# Mutating a nanobody against dihydroneopterin triphosphate 2'-epimerase

The starting design was a 120-residue nanobody, modelled with its three CDR loops and part of its framework against dihydroneopterin triphosphate 2'-epimerase from Gammaproteobacteria. All structures and effects on binding were computed, not measured.

Target: MSQPDAIIRIKNLRLRTFIGIKEEEIANRQDVVVNVAIHYPADKARDSEDINDALNYRTITKRIISHLENGRFSLLEKLTQDVLNIACEHHWVTYAEVEIDKLHALRYADSVSMTMSWRR

Starting nanobody: QVQLVETGGGLVQAGGSLRLSCAASGNISSIYVTGWFRQAPGKQRELVAAIFDSGLKYYADSVKGRFTISRDNTKGSVYLQMNSLKPEDTAVYYCAAVLSSPRQYGFGYWGRGTQVTVSS

Structure prediction before any mutation:
């Protein structure tokens, strides 16, 4: 085993966005919780000579925040796919998984969530 | 900025049909959702149908199966086909829009409305 994967996890990123198709959902932001896992070869960061080419979890997080805060979303599937695309964009990424929870969407449940993943 | 103008209202007997048109002008490419609202005297305004930039459609339960919303993407016009009309459908009907910008809360652009009267 000469090149193990590293895993970056963005845990329980709470954001507010417009999600849904009903009038109150169009009019009001809702809390969502974003969880991201990103797998990449651990040796890539150690061997890179260009810091601007490196995988950067702060940059990924800022892009997710900006996308949700500046957007409007009708379907949870689309929102989750968008975040997955951000998570897997860097050429080092070998696998990514995104879960987005829509809090209090059901009366007796904590959330409804959507999970999507991508593998190179 | 967008401007919205409704046409097609009028008097119709119960069981009849009307087709409302909403013409949009200005920066119509920025529209995220166009909706049809109605308000009868003394009642709260309600969203009866909406069409999103993606083509996804919403209908209130009171009009499902009787009303159809559609859009001519070439002209940017939005239509509400109202079939099997009932006296309870009597109201002023408004076209309204939400733009993609997240700074707008709710429907911020409205037409002047068109009267629909359904006689028994």
């Amino acid at each position: 085993m000469s090149q193990p994967d590293a895993i970056i996890r963005i845990k329980n990123l709470r954001l507010r966005t417009f999600i849904g198709i009903k009038e109150e959902e169009i009019a009001n932001r809702q809390d969502v919780v974003v969880n991201v896992a990103i797998h990449y070869p651990a040796d890539k960061a150690r061997d890179s000579e260009d810091i601007n080419d490196a995988l950067n979890y702060r940059t990924i997080t800022k892009r997710i925040i900006s996308h949700l805060e500046n957007g409007r979303f009708s379907l949870l599937e689309k929102l989750t796919q968008d975040v997955l695309n951000i998570a897997c964009e860097h050429h080092w990424v070998t696998y990514a998984e995104v879960e987005i929870d829509k809090l209090h969407a059901l009366r007796y449940a904590d959330s409804v969530s959507m999970t999507m993943s991508w593998r190179r | 900025q967008v401007q919205l103008v409704e046409t097609g209202g009028g008097l119709v007997q119960a069981g009849g049909s009307l087709r409302l048109s909403c013409a949009a002008s200005g920066n119509i490419s920025s529209i995220y959702v166009t909706g049809w609202f109605r308000q009868a005297p003394g009642k709260q305004r309600e969203l009866v149908a909406a069409i999103f930039d993606s083509g996804l459609k919403y209908y209130a339960d009171s009009v499902k199966g009787r009303f159809t919303i559609s859009r001519d993407n070439t002209k940017g016009s939005v239509y509400l086909q109202m079939n099997s009309l009932k006296p309870e459908d009597t109201a002023v009907y408004y076209c309204a829009a939400v733009l993609s910008s997240p700074r707008q809360y709710g429907f911020g652009y409205w037409g002047r409305g068109t009267q629909v009267t359904v006689s028994s």

Residues are numbered sequentially along each chain, not by an antibody scheme. In CDR1, Tyr32 lay against target Arg72 and hydrogen-bonded to the backbone of target Ser74. In CDR2, Phe52, Leu56 and Tyr58 together covered target Ile21, Ile26, Ser74 and Leu75, while framework residues Phe37 and Leu47 met target Glu23. CDR3 hydrogen-bonded to target Arg72 through the backbones of Leu99, Ser101 and Gln104, and also reached target Phe18, Ile26, Arg29 and Asn70.

Each round mutated the best design so far, the incumbent, and was judged against it.

## Round 1: Y32F+L56F

Tyr32 contacted target Arg72 and the Ser74 backbone, and Leu56 rested on target Leu75. The computed reading of Y32F+L56F was a probable loss in affinity. The variant could not be placed reliably on the target. Removing the tyrosine hydroxyl may have cost a hydrogen bond, or the ring at 56 may have been too bulky. The starting design was kept.

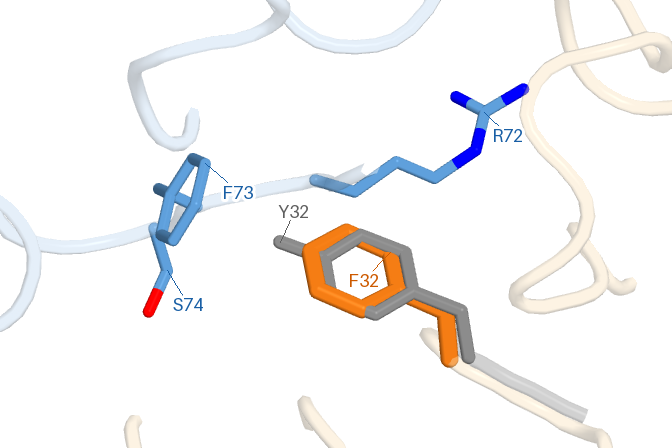
Y32F near target Arg72, Phe73 and Ser74, with the old side chain gray, the new one orange and target residues blue. These views use one predicted model apiece and draw its polar contacts as dashes; the description keeps to bonds found in a majority of the models.

## Round 2: Y58I+L99D

Tyr58 leaned on target Ile21, and the backbone of CDR3 residue Leu99 bonded to target Arg72. In the model, Y58I+L99D seemed to hurt binding severely. No dependable binding position emerged. Aspartate might appear a natural partner for arginine, but the existing bond used the main chain, and a charged side chain may have unsettled the loop. The isoleucine could equally have been responsible, and both were dropped.

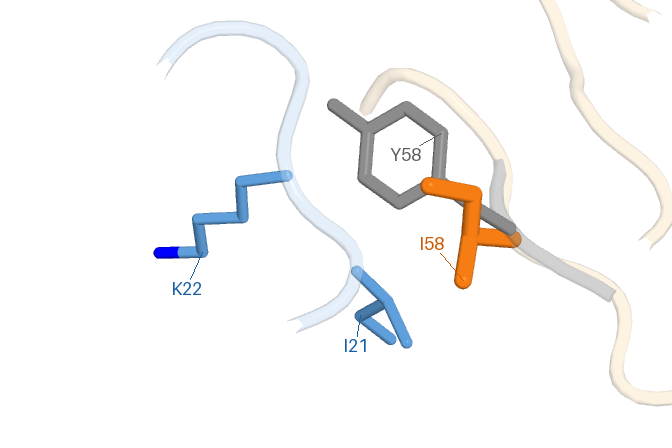
Y58I near target Ile21 and Lys22, with the variant laid onto the earlier design's pose.

## Round 3: P102G

Pro102, in CDR3, sat against target Asn70. Compared with the incumbent, P102G was predicted to roughly preserve affinity. The glycine only grazed target Arg72, suggesting that the proline ring contributed little in this design. Without a gain, proline stayed.

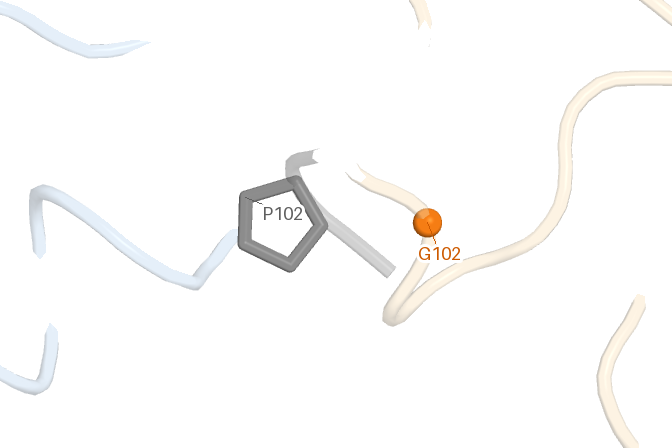
P102G, with the old binder laid onto the new pose and no target residue close enough to be drawn.

## Round 4: Y105S+F107W

In CDR3, Tyr105 lay on target Phe18 and hydrogen-bonded to target Arg29, while Phe107 covered target Ile26. With Y105S+F107W, predicted affinity climbed. Ser105 only brushed target Phe18 and Ala27, and Trp107 kept the Ile26 contact. New hydrogen bonds joined the Leu47 backbone to target Glu23 and the Gly106 backbone to that of target Ala27. The smaller serine may have let the loop settle closer while tryptophan offered more nonpolar surface, though neither was tested alone. This variant became the incumbent.

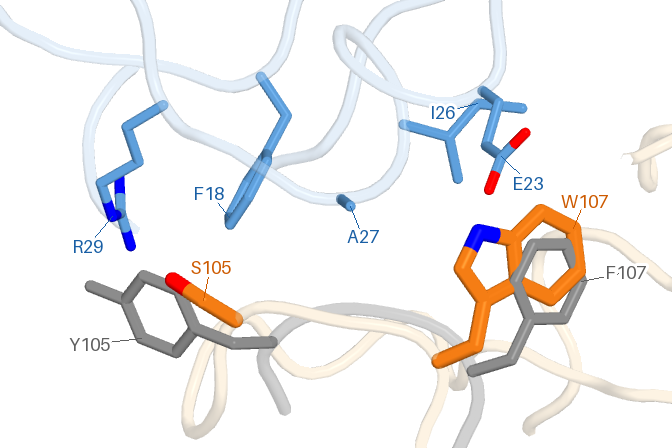
Y105S+F107W with target Phe18, Glu23, Ile26, Ala27 and Arg29.

## Round 5: V33L

Val33, in CDR1, made only marginal contact with target Ile26. V33L left predicted affinity badly compromised, and the binder's placement became uncertain. So light a contact does not explain the size of the loss. The longer leucine may have crowded neighbouring binder residues that shape the interface. Valine was retained.

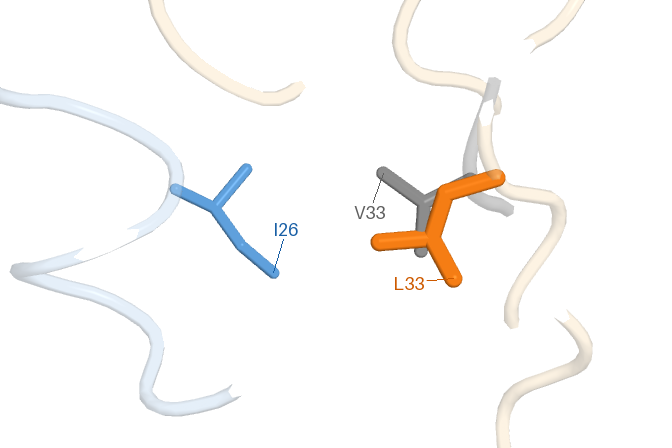
V33L beside target Ile26.

## Round 6: F52R+P102S

Phe52 spanned target Ile21, Ile26 and Ser74. In the incumbent, Pro102 now touched target Phe18 and Asn70, with a backbone hydrogen bond to target Arg29. The likely effect of F52R+P102S was a large loss in computed affinity. No convincing complex was obtained. Burying a charge between isoleucines would be costly, which makes arginine a plausible cause, but serine may have contributed. Neither was kept.

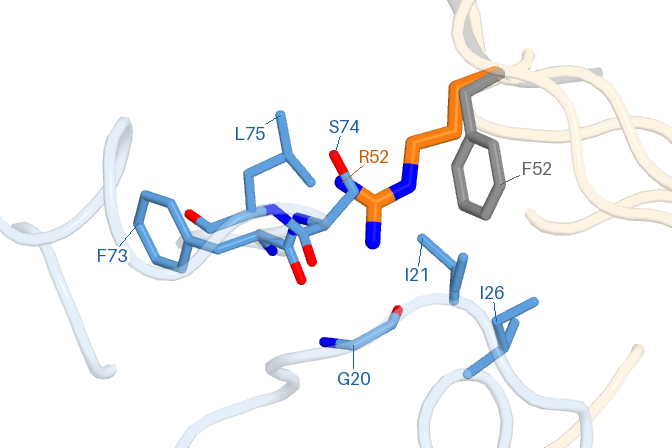
F52R among target Gly20, Ile21, Ile26, Phe73, Ser74 and Leu75, with the variant laid onto the earlier design's pose.

## Round 7: Y58K

Tyr58 still rested on target Ile21. Y58K appeared to weaken modelled binding. The lysine barely reached target Ile21 and Lys22, and the Leu47 backbone lost its bond to target Glu23. A flexible, positive side chain probably covered the isoleucine poorly and may have been repelled by the target's lysine. The incumbent stood.

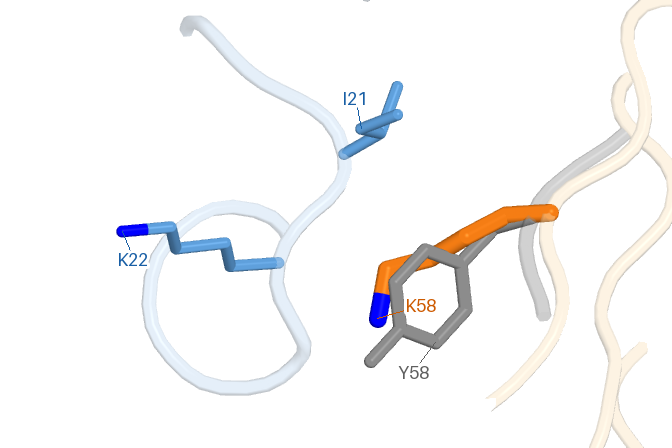
Y58K near target Ile21 and Lys22.

## Round 8: P102V

Pro102 contacted target Phe18 and Asn70 and bonded through its backbone to target Arg29. P102V was predicted to enhance affinity over the incumbent. Valine kept the Phe18 and Asn70 contacts and added target Gly71, though the Arg29 bond disappeared. Elsewhere, Tyr32 gained a further hydrogen bond to target Ser74, and Phe52 lost touch with that serine. A compact, branched side chain probably filled this patch more fully than proline. The mutation was carried forward.

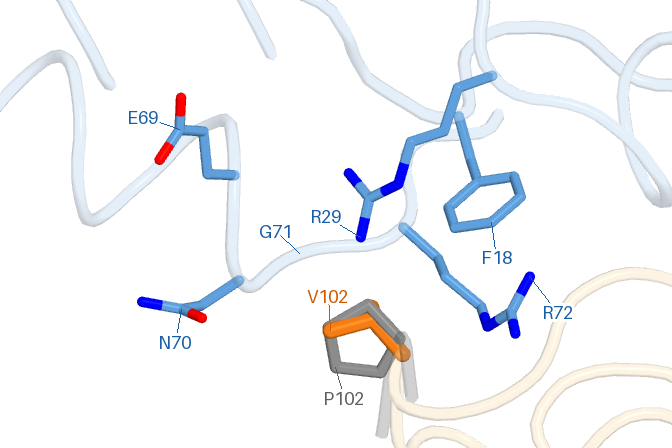
P102V with target Phe18, Arg29, Glu69, Asn70, Gly71 and Arg72.

## Round 9: S101D+G106Y

Both CDR3 residues bound through their main chains, Ser101 to target Arg72 and Gly106 to the backbone of target Ala27. When S101D+G106Y was introduced, predicted affinity fell steeply. The model gave no trustworthy arrangement of the two proteins. Glycine permits close backbone approach, which tyrosine may have blocked, and aspartate may have disturbed the loop near Arg72. Their effects could not be separated, and the pair was discarded.

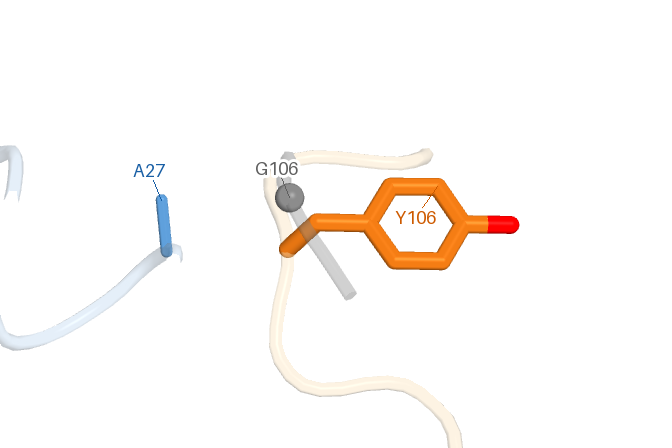
G106Y beside target Ala27, with the variant laid onto the earlier design's pose.

## Round 10: Y32Q+S100D

Tyr32 lay against target Arg72 and hydrogen-bonded to target Ser74, including its backbone. Ser100, in CDR3, only skimmed the same arginine. For Y32Q+S100D, expected affinity was heavily compromised, and the binding position was left unresolved. Glutamine can hydrogen-bond but lacks a flat ring to set against arginine, which may have mattered. An added negative charge near that arginine again came with a loss. The incumbent was unchanged.

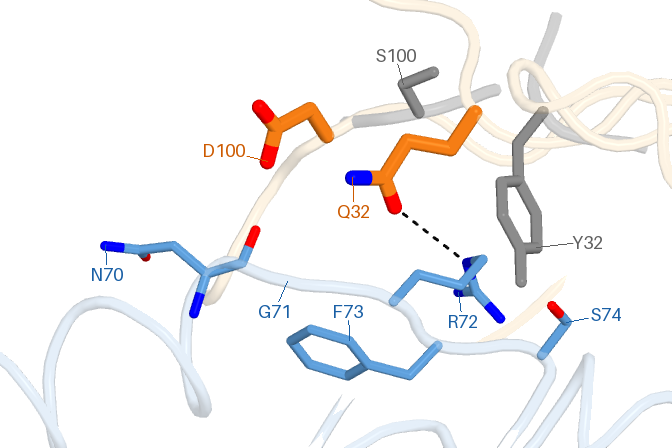
Y32Q+S100D with target Asn70, Gly71, Arg72, Phe73 and Ser74.

## Round 11: Y58N+R103D

Tyr58 contacted target Ile21, whereas Arg103 in CDR3 had no consistent partner on the target. The prediction for Y58N+R103D was a probable gain in affinity. Asn58 stayed against Ile21 and also hydrogen-bonded to its backbone, while Asp103 found no lasting contact. Phe52 regained target Ser74, and Tyr32 lost its extra bond there. The short amide seems well placed to reach the target's main chain, but removing positive charge near an arginine-bearing surface may also have helped. Both mutations entered the incumbent.

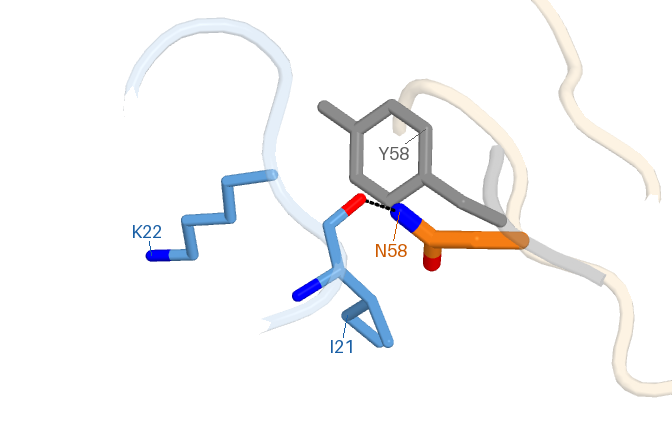
Y58N near target Ile21 and Lys22.

## Round 12: L56M+L99N

Leu56 rested on target Leu75, and the Leu99 backbone bonded to target Arg72. L56M+L99N seemed to do substantial harm to predicted binding. Yet Met56 still touched Leu75 and Asn99 kept the backbone bond, so the contacts did not explain the result. Both leucines were retained.

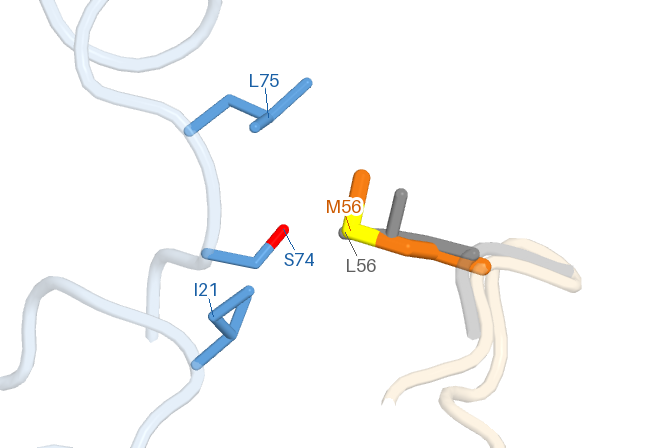
L56M with target Ile21, Ser74 and Leu75.

## Round 13: S105E

Ser105 lightly touched target Phe18 and Ala27. Relative to the incumbent, S105E was predicted to leave affinity about the same. Glutamate made fuller contact with Phe18 but formed no salt bridge with nearby target Arg29. Extra contact at this position apparently brought little net benefit, and serine stayed.

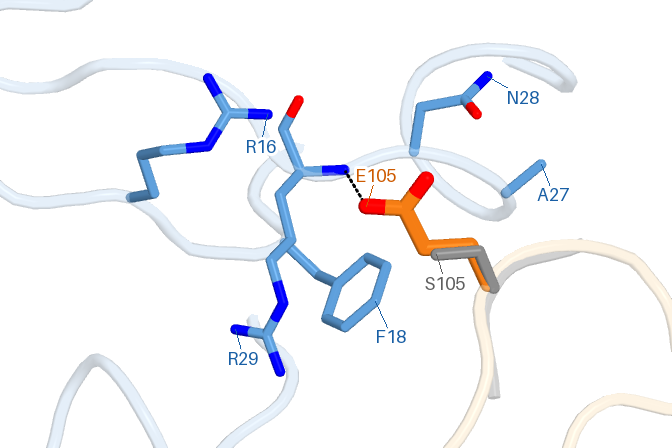
S105E with target Arg16, Phe18, Ala27, Asn28 and Arg29.

## Round 14: N58Y+V102G

Asn58 touched target Ile21 and bonded to its backbone, and Val102 covered target Phe18, Asn70 and Gly71. With N58Y+V102G, modelled affinity dropped sharply. Tyr58 lay against target Ile21 and Lys22 without the hydrogen bond. Gly102 gave up the valine's contacts and bonded through its backbone to target Arg72. Ser101 lost its own Arg72 bond, Val98 lost contact with target Ile26, and the Asp103 backbone gained a bond to target Arg29.

CDR3 appeared to have rearranged. Glycine had been tolerated in round 3, but here it replaced a better-fitting valine and was accompanied by the loss of Asn58. The variant was rejected.

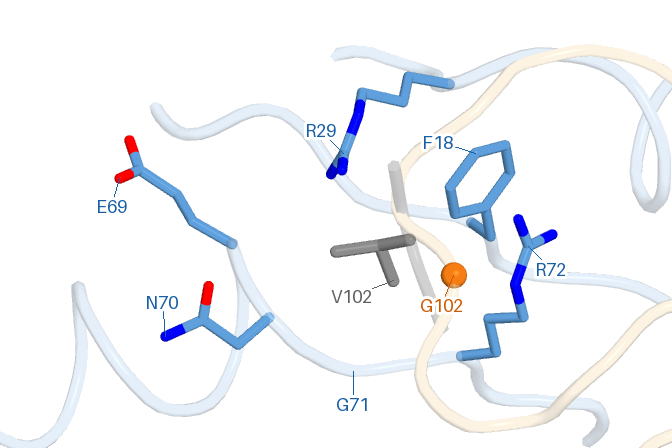
V102G with target Phe18, Arg29, Glu69, Asn70, Gly71 and Arg72.

## Round 15: F52L

Phe52 bridged target Ile21, Ile26 and Ser74. Predicted affinity was compromised by F52L. Leucine reached only Ile21, and although Val33 moved against target Ile26, Tyr32 lost its bond to the target Ser74 backbone. Hydrophobicity alone was apparently insufficient, and the breadth of the aromatic ring probably mattered. Phenylalanine was kept.

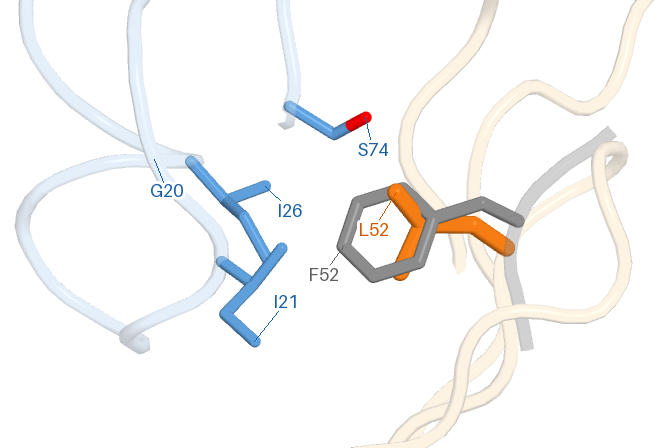
F52L with target Gly20, Ile21, Ile26 and Ser74.

## Round 16: N58Q+V98A

Asn58 bonded to the backbone of target Ile21, and Val98 in CDR3 sat against target Ile26 and Arg72. The computed verdict on N58Q+V98A was a probable large loss in affinity. The variant had no well-defined position on the target. The longer glutamine may have misplaced the amide, and alanine may have left a cavity. Neither mutation was adopted.

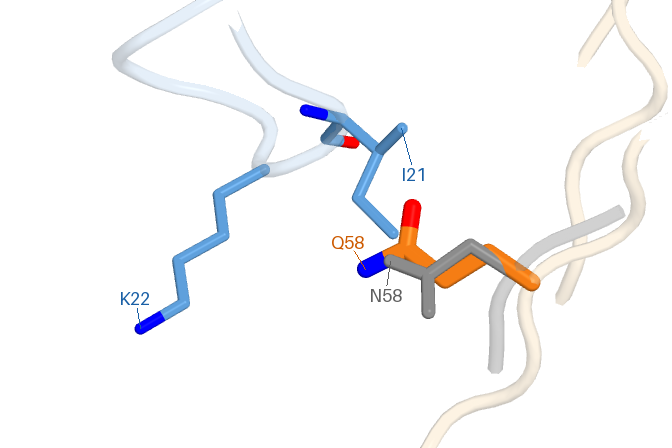
N58Q near target Ile21 and Lys22.

## The final design

The best design came from round 11 and carried Y58N+P102V+R103D+Y105S+F107W. Its interface was modelled with confidence, and its predicted binding was far better than that of the starting design.

Final nanobody: QVQLVETGGGLVQAGGSLRLSCAASGNISSIYVTGWFRQAPGKQRELVAAIFDSGLKNYADSVKGRFTISRDNTKGSVYLQMNSLKPEDTAVYYCAAVLSSVDQSGWGYWGRGTQVTVSS

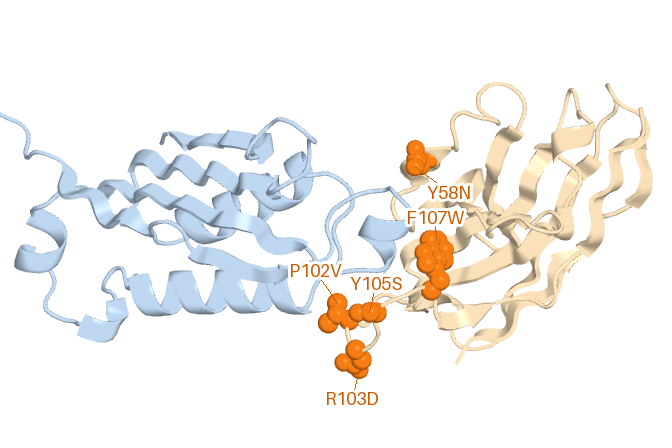
The whole final complex, with the target pale blue, the binder pale orange and side chains that differ from the start as orange spheres.

## What the predictions favored

The predictions favored nonpolar cover of target Ile21 and Ile26, combined with main-chain hydrogen bonds. On the binder, this meant a broad aromatic ring at 52 and a compact, branched residue at 102 against target Phe18, Asn70 and Gly71, both supported by single mutations. The short amide of Asn58, bonded to the target Ile21 backbone, and the large ring of Trp107, over target Ile26, were favored only within pairs. Position 105 accepted serine or glutamate, and Asp103 made no steady contact.

Target Arg72 was held by Tyr32, Val98 and the backbones of residues 99, 101 and 104. Tyr32 also bonded to target Ser74, Leu56 covered target Leu75, Gly106 met the target Ala27 backbone, and framework Phe37 and Leu47 met target Glu23.

The predictions argued against leucine at 33 or 52 and lysine at 58. They also disfavored every variant that put aspartate at 99, 100 or 101, or replaced Tyr32, Leu56, Val98 or Gly106, although each of those results involved a second mutation.